Interviewer: The target is ribosome-associated translation inhibitor RaiA, from Bacteroidota: MEIKIHSVHFHADQKLIDFINDKLSRIEQIFDKIHEAEVFLKLDANSHEVRDKIAEIKLNLPGKILFCEERSKVFEESVDEAVSHMLRQVKKYKEKIQGE

The starting nanobody, numbered sequentially like the target, is: QVQLVESGGGLVQPGGSLRLSCAASGFIFSDRIMNWVRQPPGKGLEWVSAISSDGSFIYYADSVEGRFTIIRDNDKKMVYLQMTSLKTEDTAVYYCARVPSVIVGDYDPDDGPEGQGTQVTVSS

A model of the two together, with the target as the first chain:
Amino acid sequence: MEIKIHSVHFHADQKLIDFINDKLSRIEQIFDKIHEAEVFLKLDANSHEVRDKIAEIKLNLPGKILFCEERSKVFEESVDEAVSHMLRQVKKYKEKIQGE
Amino acid sequence: QVQLVESGGGLVQPGGSLRLSCAASGFIFSDRIMNWVRQPPGKGLEWVSAISSDGSFIYYADSVEGRFTIIRDNDKKMVYLQMTSLKTEDTAVYYCARVPSVIVGDYDPDDGPEGQGTQVTVSS
């Protein structure tokens, strides 16, 4: 799985990048046919709340795109929640293509 | 508490246009991916369109791409579906839904609609 991490209008430190790569590897462990994962880290400058750290994840599955988005007060939490939703959807997709 | 109220449906002839509205309350609207889904007569729900929380990612079902436009207004807590070049196959009850994730081209039955929907009927 190819991984691309984009920080939109800010610089993500290496510790955050390593965290994201670790979380994405868990998705690949359950389904190894994923072509690409793109992560978009965004700060919501127009937020009225502390929860302004957005993580958007796009997976290129065989013949499908899966997209998820979460926000929280820290990027790590947003990524962790988005990956949790992704794991659920990847499991459903895997079962569908395997005739489960 | 959570409310999604769809409106703007009606009877139109093929080739006509409609604009559907979805008014949201009871949750933080700007935090959520919003979907349009539809239920044709006698069929299950099918996914129509999705828009990310800030509008930077927009997806359409192949059957509606080029004809429908999804728009959101986070200040007014509204999502819209601008429909043009309507076909008889577009006849359905249309629902908006909030979701954590989207499989482009597929409806996830676990992400059910929360409102009553709005009827669109395309007939000569």

Designer: All structures and binding outcomes here are computed predictions, with no measurements behind them.

Interviewer: What does V104E do in the binder's CDR3 loop?

Designer: It is predicted to be severely damaging. Val104 lies against the target's Ile65 and shares a backbone hydrogen bond with it. With glutamate the binder cannot be placed reliably, perhaps because a charge suits this nonpolar spot poorly. The starting sequence remains the working design.

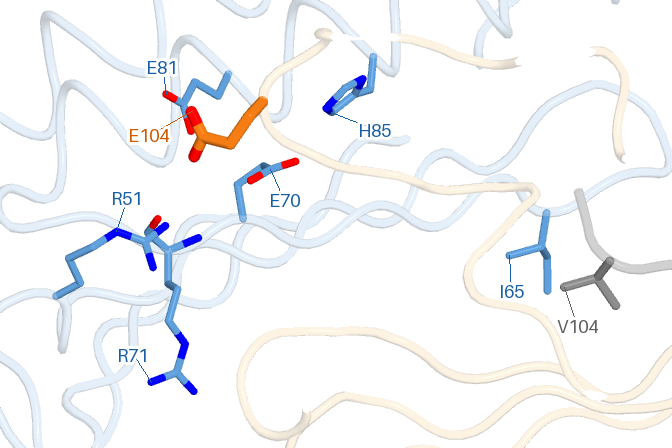
V104E overlaid on the earlier pose near target Ile65, with the old side chain gray, the new one orange and target residues blue. In every panel, a dashed line is a polar contact in that particular model; the text follows the consensus of the predictions, so the two can differ.

Interviewer: And V102Y with D108I, in the same loop?

Designer: That variant scores far below the working design. Tyr102 reaches the target's Glu70 and His85 but loses the backbone bond to Phe67. Ile108 gives up a hydrogen bond to target Gln89 and a salt bridge to Lys92. Either change could be responsible, and neither is kept.

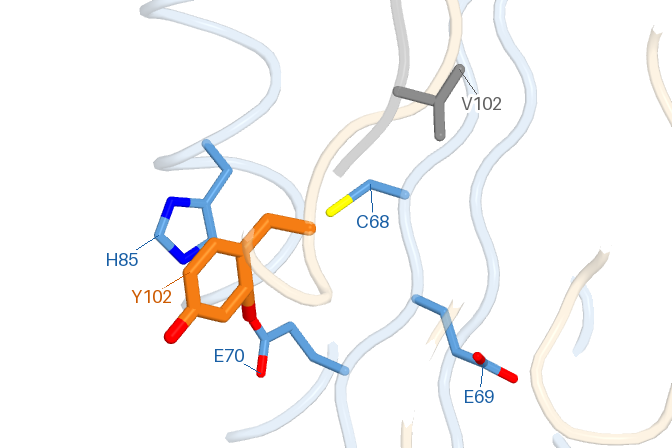
V102Y near target Glu70 and His85, with the old binder overlaid on the new pose.

Interviewer: How about I103L with D106E?

Designer: The pair is predicted to improve binding and is carried forward. Residue 103 moves from the target's Gln89 to Lys64, Leu66 and Tyr93. The longer Glu106 keeps the salt bridges to target Lys64 and Lys96 and also rests against Lys64. The added packing may help, though neither change can be credited alone.

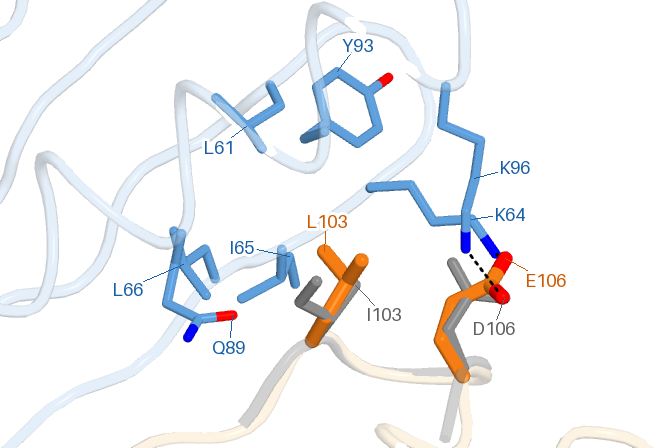
I103L and D106E among target Lys64, Leu66, Gln89, Tyr93 and Lys96.

Interviewer: What happens with S101V, also in CDR3?

Designer: It is predicted to bind more tightly and becomes the working design. Serine touches the target's Cys68 and hydrogen-bonds to His85. Valine trades that bond for packing against Leu66 and Cys68 on the strand and His85, Met86 and Gln89 on the helix, apparently filling a largely nonpolar recess between them.

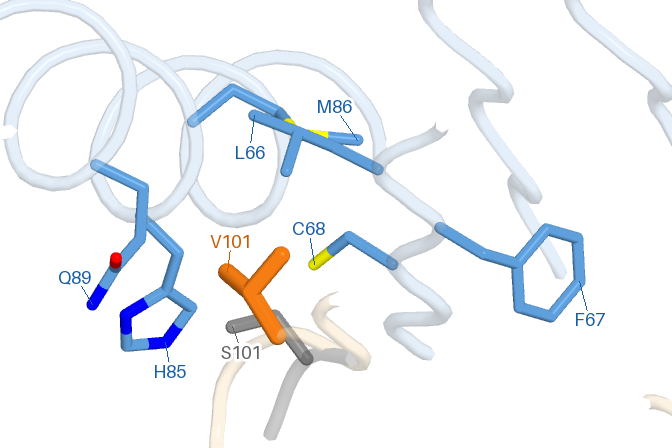
S101V beside target Leu66, Cys68, His85, Met86 and Gln89.

Interviewer: What about I28N in CDR1 with Y59T at the edge of CDR2?

Designer: They are predicted to be tolerated, with no gain, and are not adopted. Ile28 has no lasting contact, and asparagine only grazes the target's Arg51. Thr59 loses tyrosine's contact with target Phe67, while the binder's Phe57 leaves target Phe40 and Glu56. The contacts don't explain why this costs so little.

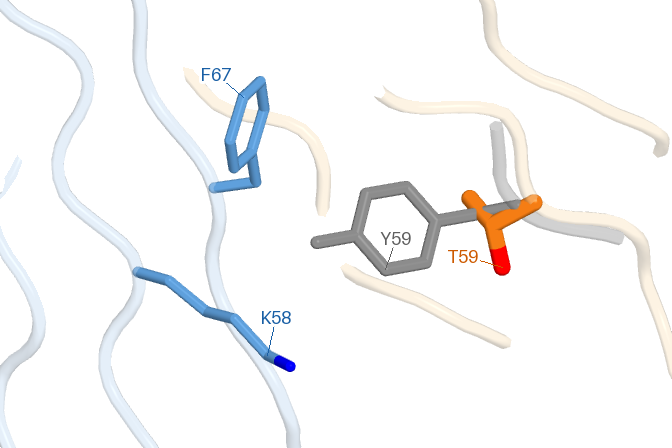
Y59T near target Lys58 and Phe67.

Interviewer: And S52E in CDR2, together with E106D?

Designer: This variant is predicted to bind much more weakly and is dropped. Glu52 still meets the target's Phe67, as serine does, but brings negative charge close to Glu56 and Glu69, which probably repel it. The shorter Asp106 holds target Lys96 but loses Lys64, which may add to the cost.

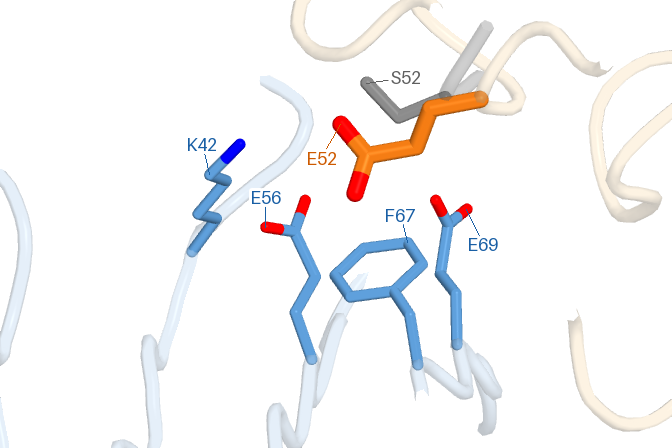
S52E beside target Glu56, Phe67 and Glu69.

Interviewer: How do S52L and S56E fare in that loop?

Designer: They score far below the working design, so both serines stay. Leu52 keeps contact with target Phe67, but position 56 loses its hydrogen bond to target Lys42. The binder's Phe57 also comes away from the target's Phe40, Glu56 and Phe67, suggesting that the added bulk or charge unseats the loop.

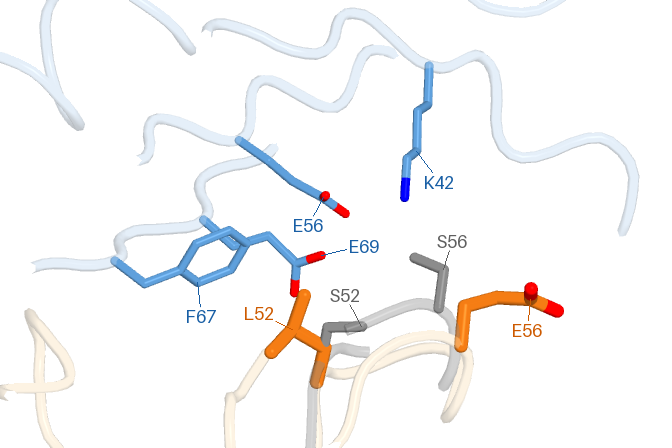
S52L and S56E near target Lys42, Glu56 and Phe67.

Interviewer: What comes of D31Y in CDR1 with Y59F?

Designer: The combination is predicted to be advantageous, and both changes join the working design. Tyr31 gives up aspartate's salt bridges to the target's Arg51 and Arg71 but still lies against Arg71. Phe59 preserves the contact with target Phe67. Aromatic rings can sit well on arginine, and exposed salt bridges often contribute little, but the contacts alone don't account for the gain.

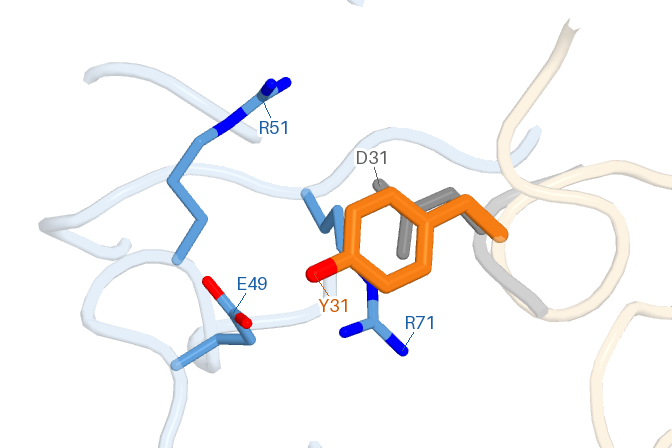
D31Y beside target Arg51 and Arg71.

Interviewer: Back in CDR3, what about V102M with D110N?

Designer: These are predicted to impair binding greatly and are left out. Met102 keeps the backbone bond to target Phe67 but loses valine's packing there. Neutral Asn110 loses the salt bridge to target Lys92. Packing by the binder's Ile33, Val101 and Leu103 thins too, so the damage may have several sources.

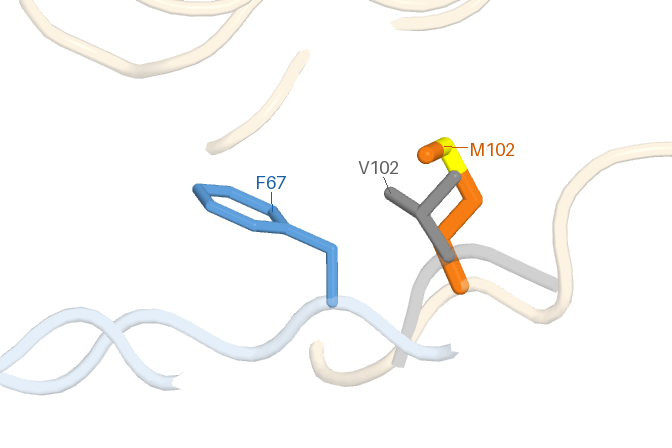
V102M next to target Phe67.

Interviewer: And V101L with D110W?

Designer: That pair scores below the working design and is set aside. Leu101 touches the same target residues as valine, so its extra size finds no new partner. Trp110 exchanges the salt bridge to target Lys92 for contact with Arg88. Crowding at 101 and the lost charge pair are both plausible causes.

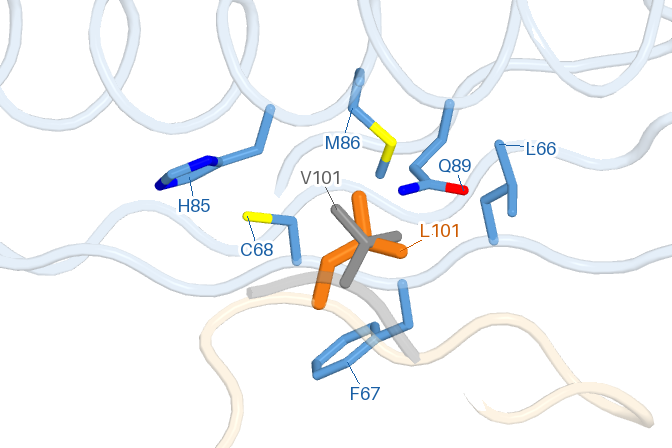
V101L among target Cys68, His85, Met86 and Gln89.

Interviewer: What do S30Y in CDR1 and S56Q in CDR2 do?

Designer: They score about level with the working design, which stays unchanged. Ser30 only brushes the target's Arg71, whereas tyrosine rests on it and hydrogen-bonds to Glu49. Gln56 loses the hydrogen bond to target Lys42. A gain and a loss may cancel, or both may be minor.

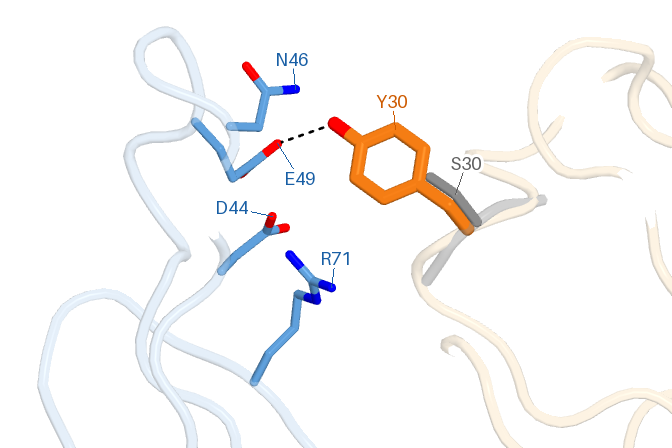
S30Y near target Glu49 and Arg71.

Interviewer: How does D108W do on its own?

Designer: It is predicted to bind more weakly, so Asp108 stays. Tryptophan lies along the target's Lys92 and Lys96, but sacrifices the salt bridge to Lys92 and the hydrogen bond to Gln89. This lysine-rich stretch of helix seems to prefer a complementary charge to a large ring.

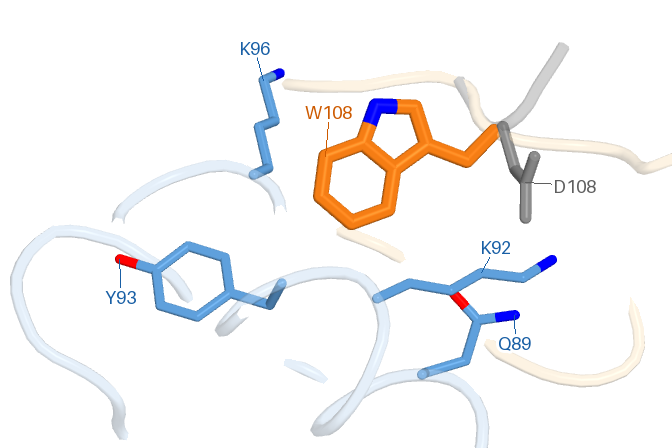
D108W beside target Gln89, Lys92 and Lys96.

Interviewer: And L103V?

Designer: The change is predicted to be tolerated, without benefit, and is not kept. Valine retains leucine's contacts with the target's Leu66 and Gln89 and adds Lys64, while the binder's Val101 loses target Met86. A smaller branched side chain appears to do much the same job.

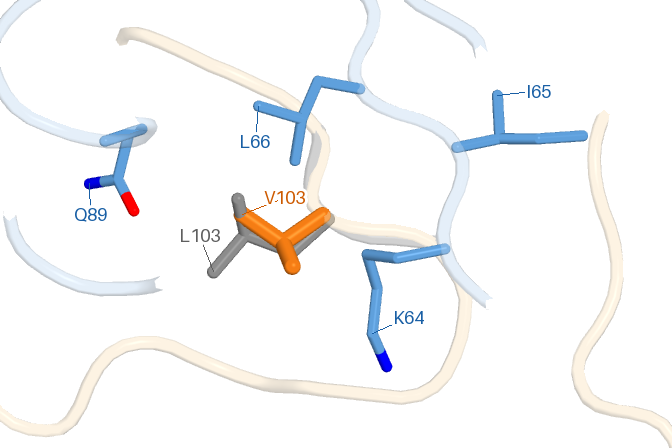
L103V near target Lys64, Leu66 and Gln89.

Interviewer: What if L103I comes with S53G in CDR2?

Designer: Predicted binding is about the same, and the working design stands. Ile103 covers the same target residues as Val103. Gly53 loses serine's side-chain hydrogen bond to target Glu69 but keeps the backbone one, which suggests the hydroxyl is dispensable.

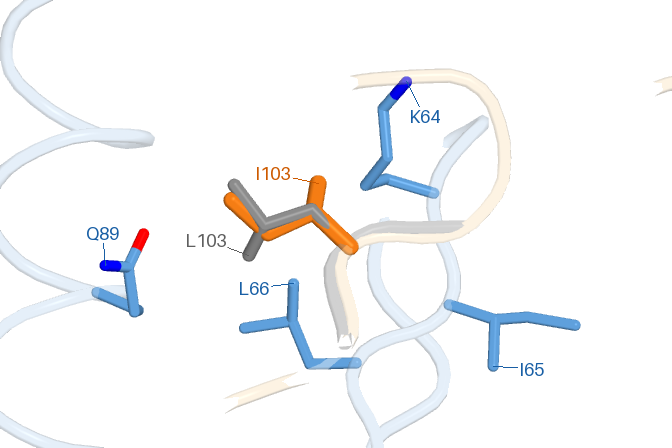
L103I alongside target Lys64, Leu66 and Gln89.

Interviewer: What is the effect of V104M?

Designer: It is predicted to impair binding, so valine remains. Methionine keeps both the packing and the backbone bond with target Ile65, and adds a hydrogen bond to Lys64. The binder's Val101 loses target Met86, but that also happens harmlessly with L103V, so the contacts offer no clear explanation.

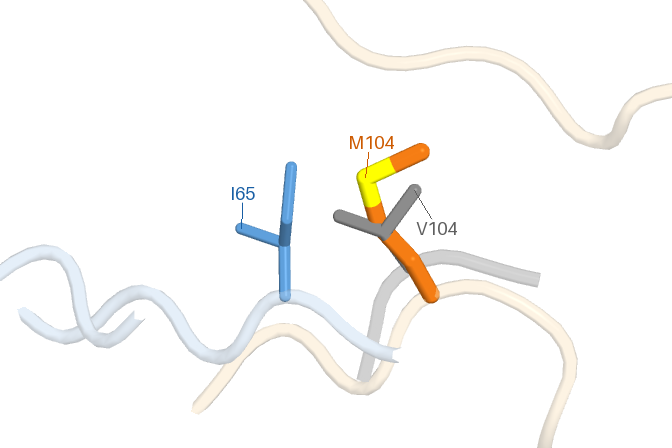
V104M next to target Ile65.

Interviewer: How about F57D in CDR2 with L103R?

Designer: Together they are predicted to be very damaging and are discarded. Asp57 still touches the target's Phe67, but loses the ring's packing on Phe40 and Glu56 and sets its own negative charge beside Glu56. Arg103 keeps target Leu66 and hydrogen-bonds to Gln89, yet sits near the positive Lys92. The binder shifts position, possibly in response to both repulsions.

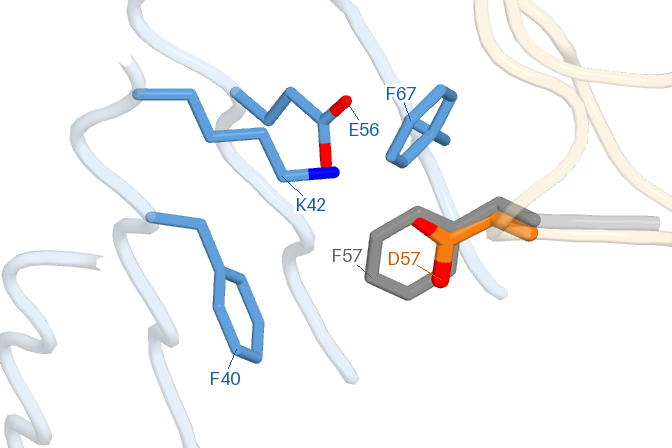
F57D among target Phe40, Glu56 and Phe67.

Interviewer: What does S52R do alone?

Designer: It scores far below the working design and is not adopted. Arginine forms salt bridges with the target's Glu56 and Glu69, but loses serine's contact with Phe67 and approaches the positive Lys42. The binder's Asp54 loses its salt bridge to that lysine, and Ser53 its backbone bond to target Glu69. Acidic, nonpolar and basic replacements all appear in much poorer variants, so small size is probably what matters here.

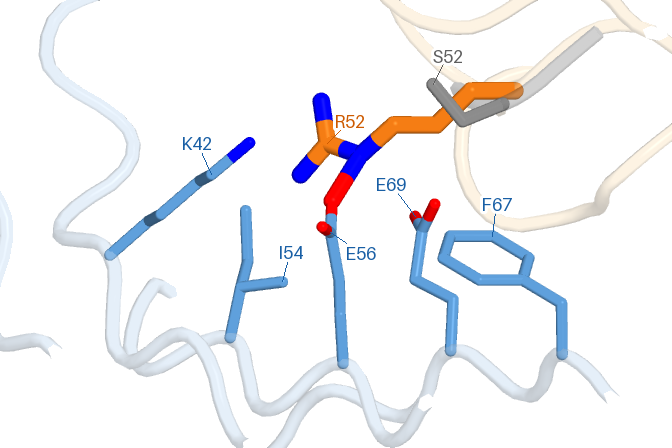
S52R near target Lys42, Glu56 and Glu69.

Interviewer: And V102F?

Designer: This variant is predicted to bind more weakly, and Val102 is retained. Phenylalanine keeps both the backbone bond and the packing with target Phe67. Some neighboring contacts appear, while the binder's Ile33 loses target Cys68 and Leu103 loses target Gln89. That Ile33 contact also vanishes in the Tyr102 and Met102 variants, hinting that bulk here disturbs the surrounding fit.

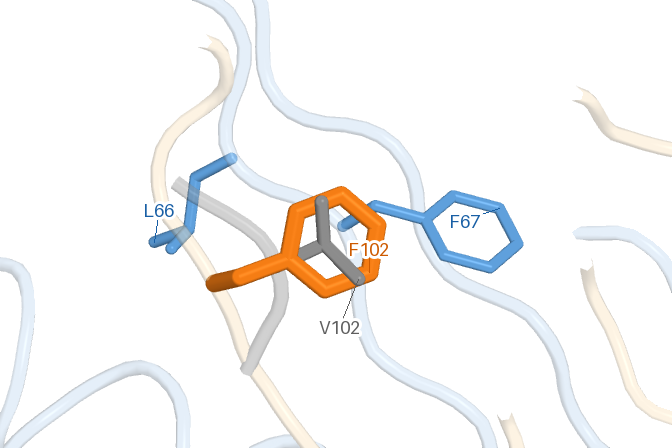
V102F beside target Leu66 and Phe67.

Interviewer: What about S56R with V104Q?

Designer: They are predicted to impair binding severely, and neither is kept. Arg56 gains a salt bridge to the target's Glu56, but replaces a hydrogen bond to Lys42 with a nearby like charge. Gln104 keeps valine's contacts with target Ile65, though its polar group may fit there poorly. The two effects cannot be separated.

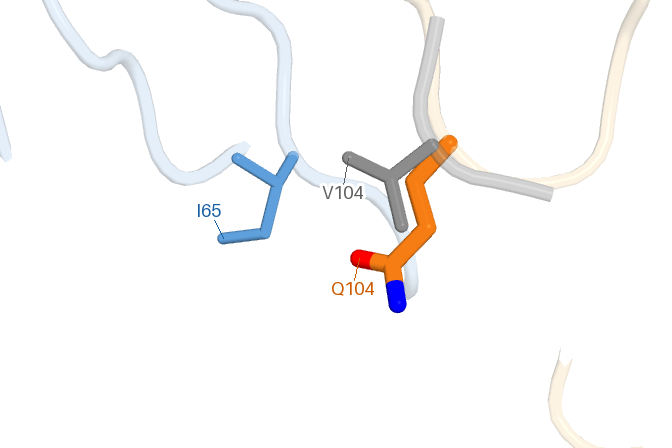
V104Q alongside target Ile65.

Interviewer: Which design comes out best overall?

Designer: The one carrying D31Y, Y59F, S101V, I103L and D106E. It scores far above the start, and its interface is predicted with confidence: QVQLVESGGGLVQPGGSLRLSCAASGFIFSYRIMNWVRQPPGKGLEWVSAISSDGSFIFYADSVEGRFTIIRDNDKKMVYLQMTSLKTEDTAVYYCARVPVVLVGEYDPDDGPEGQGTQVTVSS

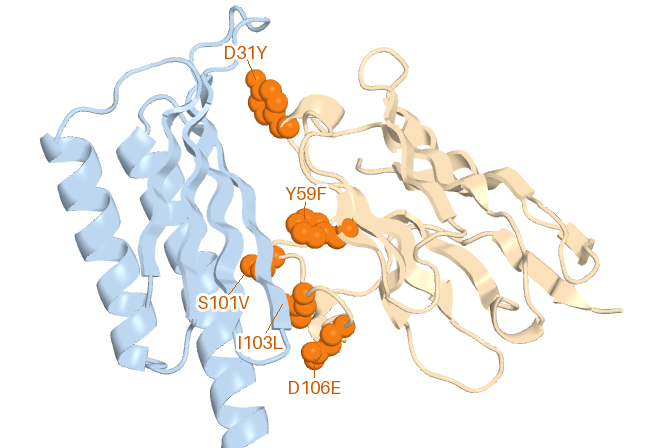
The whole final complex, with the target pale blue, the binder pale orange and side chains that differ from the start as orange spheres.

Interviewer: So what does this target want from a binder?

Designer: The predictions favor a CDR3 that pairs its backbone with the target strand at Ile65 and Phe67, using compact valines at binder positions 102 and 104. Valine at 101, between strand and helix, is the one gain traceable to a single change. Position 103 accepts leucine, isoleucine or valine. Around this nonpolar core, they favor acidic side chains at 106, 108 and 110, facing the target's Lys64, Lys92 and Lys96.

In CDR2, the favored arrangement is a small residue at 52, Asp54 and Ser56 bonding to target Lys42, and an aromatic ring at 57 against target Phe40 and Phe67. The binder's Ile33 also covers the strand, and Tyr31 and Phe59 are favored as a pair.

The predictions argue against larger side chains at 52, 102 or 104, against stripping the acids from CDR3, and against placing like charges together. A new salt bridge or added bulk is not expected to pay when it disrupts the contacts beside it.